Client: My target is the Gll0865 protein from Gloeobacterales: MRKVMVTLGALAALTVGAHPAFAETPTLSAILLGGNEVSSTGQANAGDQDGIGFIHVRIDPAKGQACYSLRVDNLGKPTVFHIHNAKAGVNGSVVVDLVPPDSADPGSINKCVPADPAVAEQILNQPLEFYVNFHTEEFPDGALRGQLFYRRF

My starting minibinder is: QDEDDEELLRSFLKRTIPVLRFFRKFLEENEVDFSAEEAIGYIAYFLYQATKNFLRQLDERRREDQ

Here is the predicted structure of the unmutated complex.
Amino acid sequence: MRKVMVTLGALAALTVGAHPAFAETPTLSAILLGGNEVSSTGQANAGDQDGIGFIHVRIDPAKGQACYSLRVDNLGKPTVFHIHNAKAGVNGSVVVDLVPPDSADPGSINKCVPADPAVAEQILNQPLEFYVNFHTEEFPDGALRGQLFYRRF
Amino acid sequence: QDEDDEELLRSFLKRTIPVLRFFRKFLEENEVDFSAEEAIGYIAYFLYQATKNFLRQLDERRREDQ
């Protein structure tokens, strides 16, 4: 493509299964929106339509660790915060327990948590098969959701 | 029906227009070293997802009206 295009969004859609670089723990991101939530019956747009979130995640299989920086806004009281294994539009199992911030109107947290090394490797190999899910008291089945993608492709 | 679509559009714009402010706050809080191109890319991808969700919502409303 001749024009300089901001390709991060397009690369995230086009570069499924991208190989991580040899030397560095890569950064993953997720854009967290209520419209990305899927109800227990499989219906889309199930989350908090006013809510918004963004997260950076660094995953280190050798340390068995995931470190993240989160900002959320326009949400009720946080309850549960996880990474799940499923592609967009499908609900999946919890694979990493994250710690939510104390509040979400707005809220921010930076933290490192344990991550099973085998799961950590799977996330790095296939980030679009995993999603971040944020719950609130008002949305106990999930307020915000987003698939993981590489910061740089 | 047209009033319902207009209300849906107004709600979408109310949620979406502040995304620039939200992302600016994230950058300030985390002192991340994004290039300008990367920052624009994240904002564009944010808007892309929000627009896709809006279009799905509008399509569902139209099917219910049939």

Consultant: All structures and binding changes here are computed predictions, not measurements.

Client: I only have budget for designs that improve binding. Does K25E qualify?

Consultant: It doesn't; predicted binding drops sharply. K25, on the binder's first helix, lies against target R71. Glutamate might seem a better partner for arginine, but this design has no reliable modelled placement, so contacts can't explain the drop.

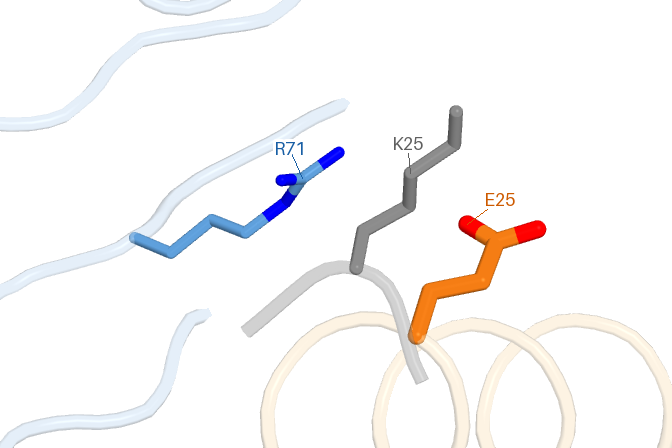
K25E beside target R71, with the old side chain gray, the new one orange and the target blue. Each close-up shows one of several predicted models, with close polar atoms joined by dashes; some don't hold up in repeat predictions, and the text doesn't count them.

Client: What's the verdict on F22V+Y42L?

Consultant: Unfavourable, with weaker predicted binding. Binder F22 covers target I52, G53, F54 and R71 through D73. Y42, on the second helix, hydrogen-bonds to target S29 and meets F54, F149 and R151. Smaller side chains probably cover these surfaces poorly, though the new arrangement is uncertain.

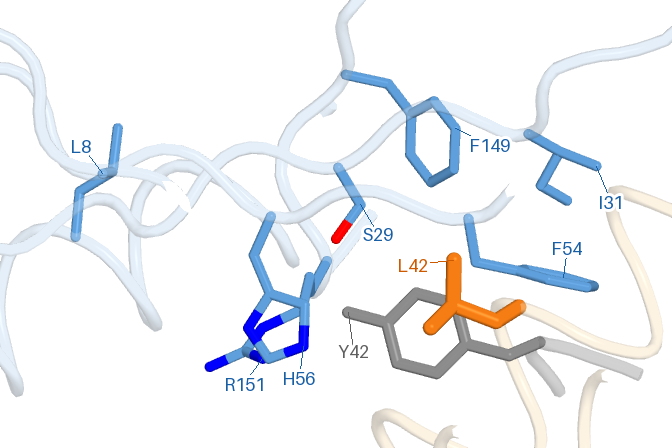
Y42L among target S29, F54, F149 and R151.

Client: Gain, loss or no change from F22V+E38D+Y42L?

Consultant: A predicted loss. Besides removing both rings, this shortens binder E38, which forms a salt bridge with target R151. The model again finds no convincing fit.

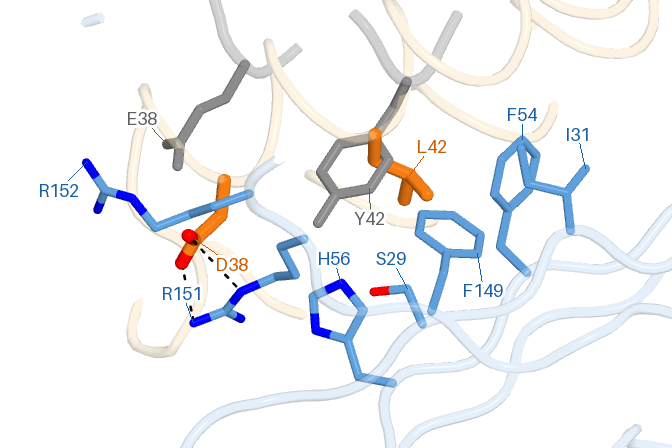
Y42L and E38D with target S29, F54 and R151.

Client: Is F22V+E38D worth my budget?

Consultant: No, predicted binding goes down. Keeping binder Y42 isn't enough for a dependable placement. F22V is common to these three designs, making it a suspect, but none isolates it.

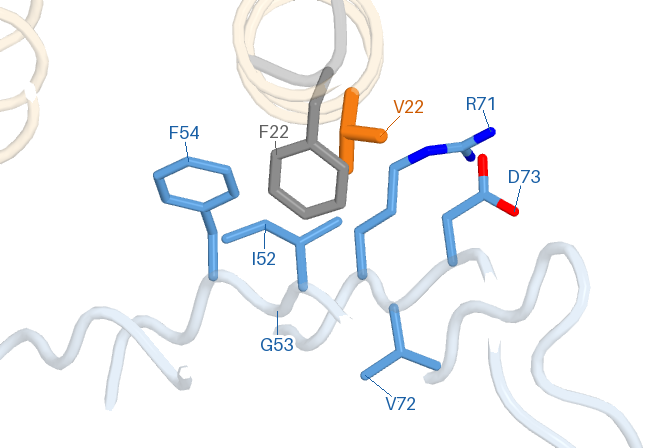
F22V against target I52, F54 and R71.

Client: What's the verdict on A50L?

Consultant: Favourable: predicted binding improves. On the second helix, alanine only grazes target L33, while leucine settles against it, plausibly burying more hydrophobic surface. Binder R56 also gains a hydrogen bond to target N45, while binder E29 loses one to target S108. This becomes the parent sequence.

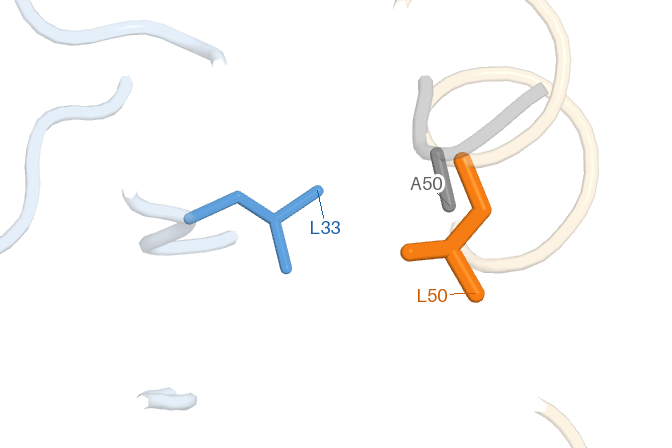
A50L beside target L33.

Client: Gain, loss or no change from K25E+D65A?

Consultant: A predicted gain, so both join the parent sequence. Binder E25 keeps the contact with target R71 and adds a salt bridge, despite the target's negative D73 nearby. Binder E29 regains its bond to target S108. Binder position 65 has no lasting contact before or after. Since K25E alone fares badly in the starting sequence, its effect seems to depend on A50L, D65A or both.

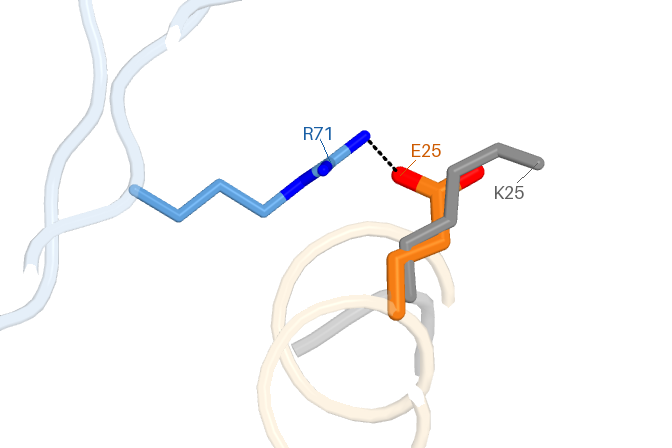
K25E beside target R71.

Client: Does G41W+Q49W+N53L qualify for funding?

Consultant: It doesn't; predicted binding falls steeply. Binder W41 reaches target R152 and F153, where glycine makes little contact, and binder W49 shifts from target I31 to L33 and N36. However, the hydrogen bonds from binder Q49 and N53 to target N36 vanish, and L53 only skims the surface. Added bulk apparently can't replace that polar pairing.

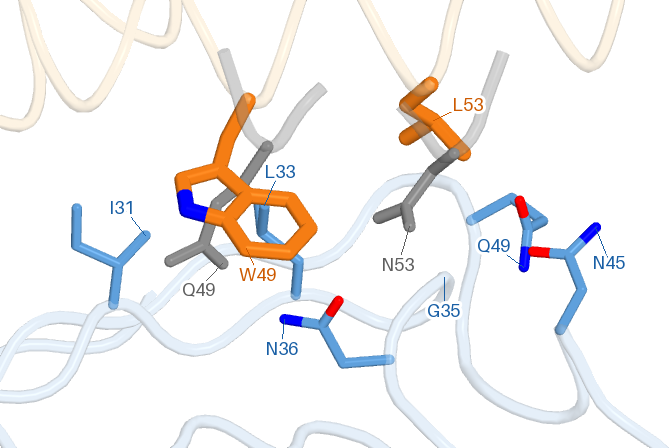
Q49W and N53L near target I31, L33, G35 and N36.

Client: How do you judge E38D alone?

Consultant: Unfavourable, with weaker modelled binding. Aspartate keeps the salt bridge to target R151, but binder loop residues V32 and F34 lose contact with target H56 and R151, respectively. The shorter side chain may make this parent sequence sit differently.

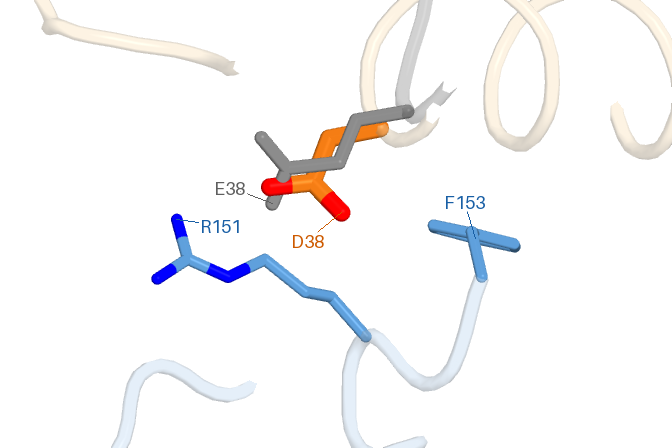
E38D with target R151 and F153.

Client: Gain, loss or no change from E25H+E38S+L50I?

Consultant: A large predicted loss. Binder H25 lets go of target R71, and binder S38 trades the salt bridge with target R151 for a hydrogen bond to the F153 backbone. Binder I50 still meets target L33. Losing both acids is a plausible cause, even though binder E31 picks up target R71.

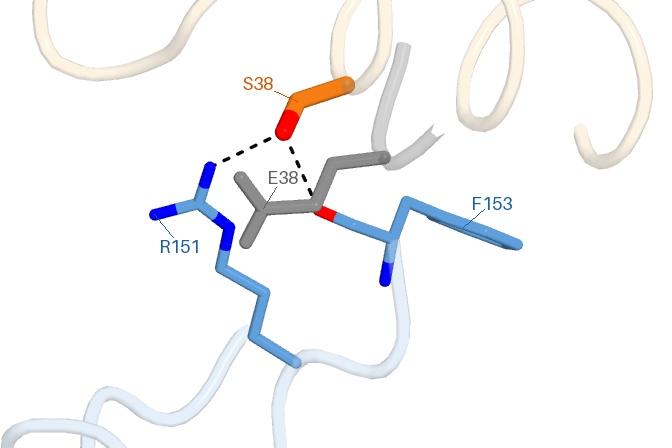
E38S with target R151 and F153.

Client: Does F23L earn a place in my budget?

Consultant: No, expected binding goes down. Either side chain reaches target F54 from the first helix, but leucine may match that ring less well. Nearby, binder F26 also loses contact with target S69 and L70.

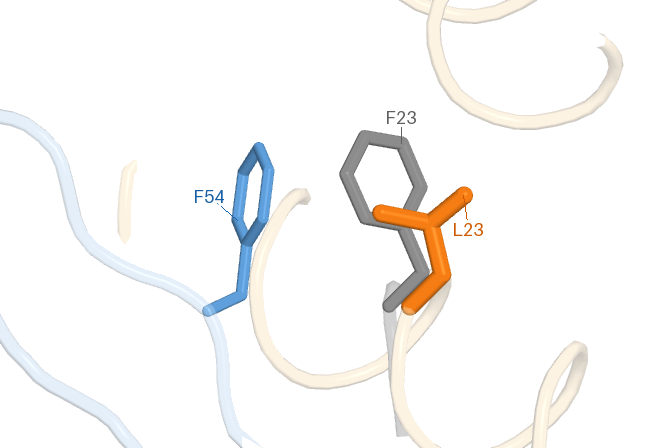
F23L beside target F54.

Client: What's the verdict on A44R?

Consultant: Unfavourable: predicted binding weakens. Neither residue at this second-helix position holds a lasting target contact, so there's no direct explanation. Elsewhere, binder Y45 loses target F153, and binder Q49 loses target I31.

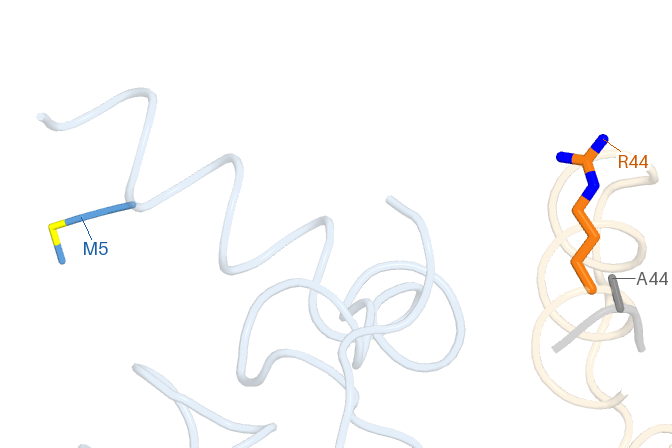
A44R with target M5.

Client: Gain, loss or no change from E38N+Y42F+Y45L?

Consultant: A computed loss. Neutral N38 gives up the binder's salt bridge to target R151. Binder F42 keeps the ring contacts but lacks the hydroxyl that bonds to target S29. Binder L45 retains target F149 but loses I31 and F153. Any of these could contribute.

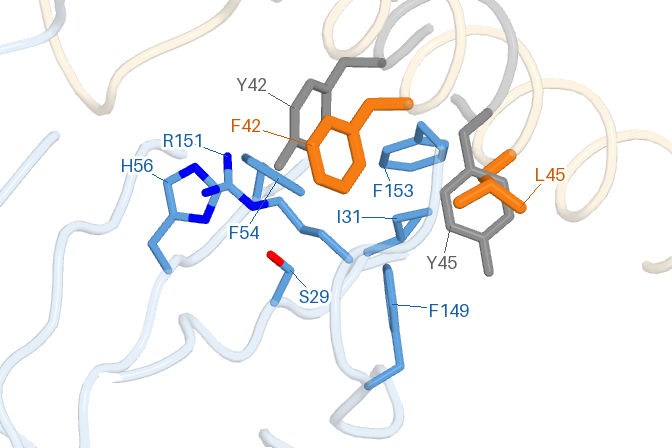
Y42F and Y45L among target S29, I31, F149 and F153.

Client: Does R15N+E37R+K52R qualify for my budget?

Consultant: It qualifies; predicted binding goes up. Binder N15 gives up arginine's hydrogen bonds to the target backbone at Q49 and G51. Binder R37 rests against target F153, as glutamate does. Binder R52 hydrogen-bonds to target N36, where lysine has no stable contact. That bond may help, but the mutations aren't separated, and all three enter the parent sequence.

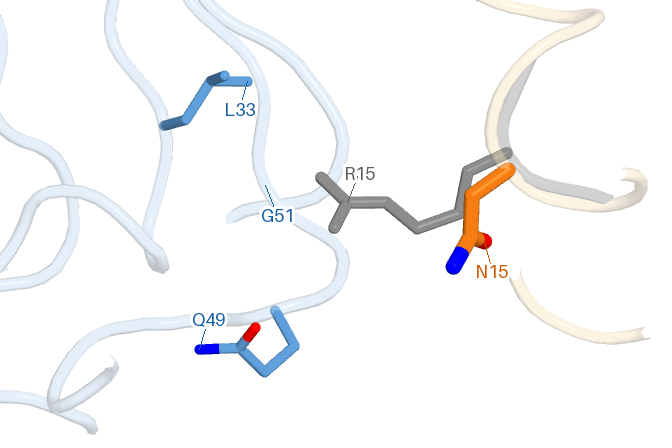
R15N near target L33, Q49 and G51.

Client: What's the verdict on E38Y+Q49L?

Consultant: Unfavourable, with far weaker predicted binding. The binder loses both the charge that pairs with target R151 and the amide that bonds to target N36. That may be the cause, though the new contacts can't be modelled reliably.

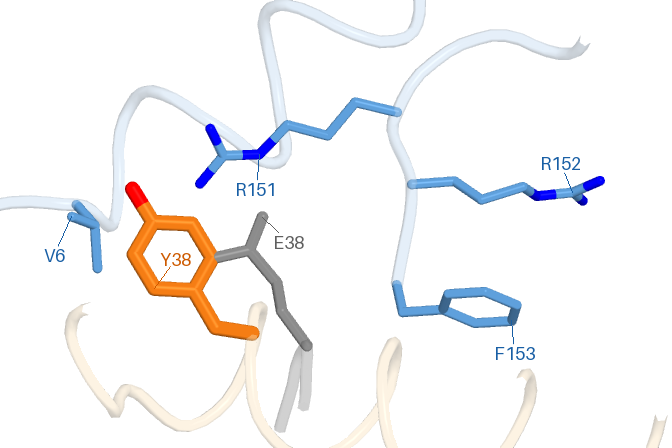
E38Y laid onto the parent sequence's pose, near target R151, R152 and F153.

Client: Gain, loss or no change from E38D+N53K?

Consultant: A large predicted loss, with no trustworthy placement. The acid facing target R151 is shortened, and binder N53, which nestles against target G35 and bonds to N36, becomes a long, charged lysine that may not fit there.

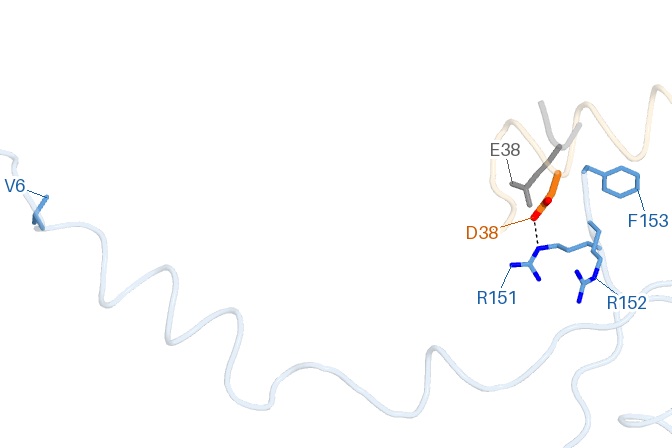
E38D near target R151, R152 and F153.

Client: Does E38D alone qualify on this parent sequence?

Consultant: It doesn't; predicted binding is about flat, so E38 stays. The salt bridge to target R151 survives, and this time so do the binder's loop contacts, which may explain the milder result. It also points to N53K, alone or in combination, as the problem in the previous design.

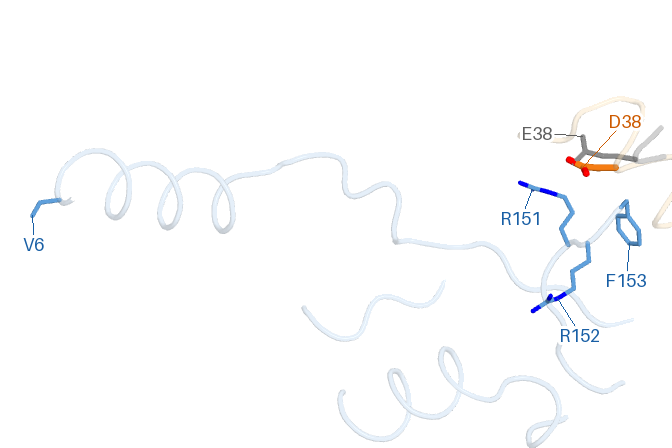
E38D beside target R151, R152 and F153.

Client: What's the verdict on P18D?

Consultant: Favourable: predicted binding improves, and the mutation is kept. Proline has no lasting target contact, and aspartate only brushes target I52 and N74. Binder R21 gains a salt bridge to target D73, while binder F26 loses target H56, S69 and L70. Proline disrupts helical hydrogen bonding, so replacing it may let the first helix settle differently.

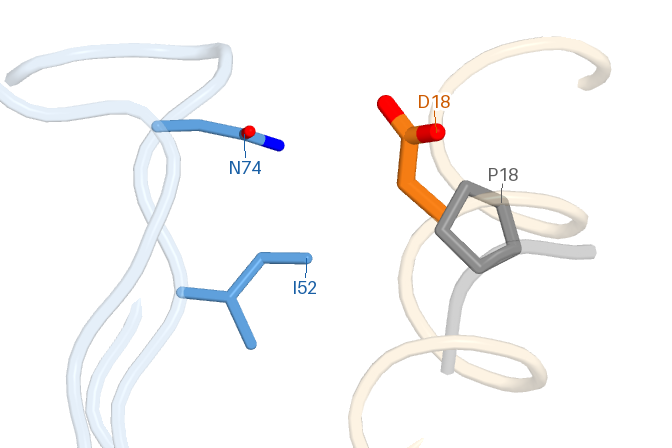
P18D near target I52 and N74.

Client: Which design is best overall?

Consultant: The one carrying R15N+P18D+K25E+E37R+A50L+K52R+D65A. It has a confidently modelled interface and is predicted to bind far better than the start: QDEDDEELLRSFLKNTIDVLRFFREFLEENEVDFSAREAIGYIAYFLYQLTRNFLRQLDERRREAQ

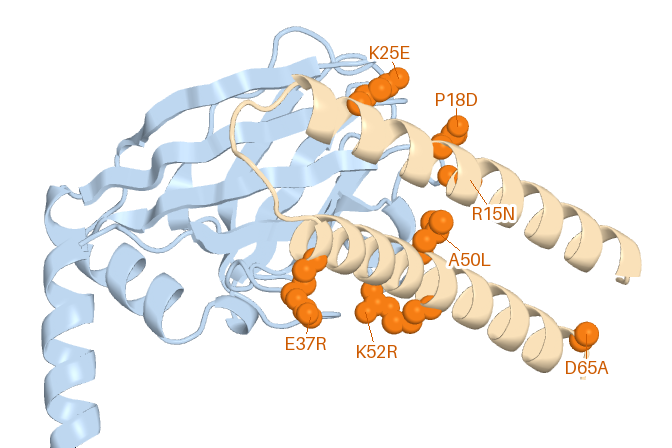
The final complex, with the target pale blue, the binder pale orange and side chains that differ from the start as orange spheres.

Client: What does this target want from a binder?

Consultant: The predictions favour a largely aromatic core over the target's strands. Binder F22, F23, F26 and F46 gather around target F54, binder Y42 and Y45 cover target F149 and F153, and binder L50 reaches target L33. Y42 also supplies a hydroxyl for target S29.

Around that core, they favour complementary charges: binder E38 for target R151, binder E25 and E29 for target R71, and binder K14 and R21 for target D50 and D73, respectively. The value of E25 depends on the surrounding sequence. Target N36 is best served by hydrogen-bonding partners, here binder Q49, R52 and N53, and binder position 18 does better with aspartate than proline.

They argue against shrinking the core aromatics, putting arginine at binder position 44, or using combinations that remove the acid at 38 or replace the amides at 49 and 53.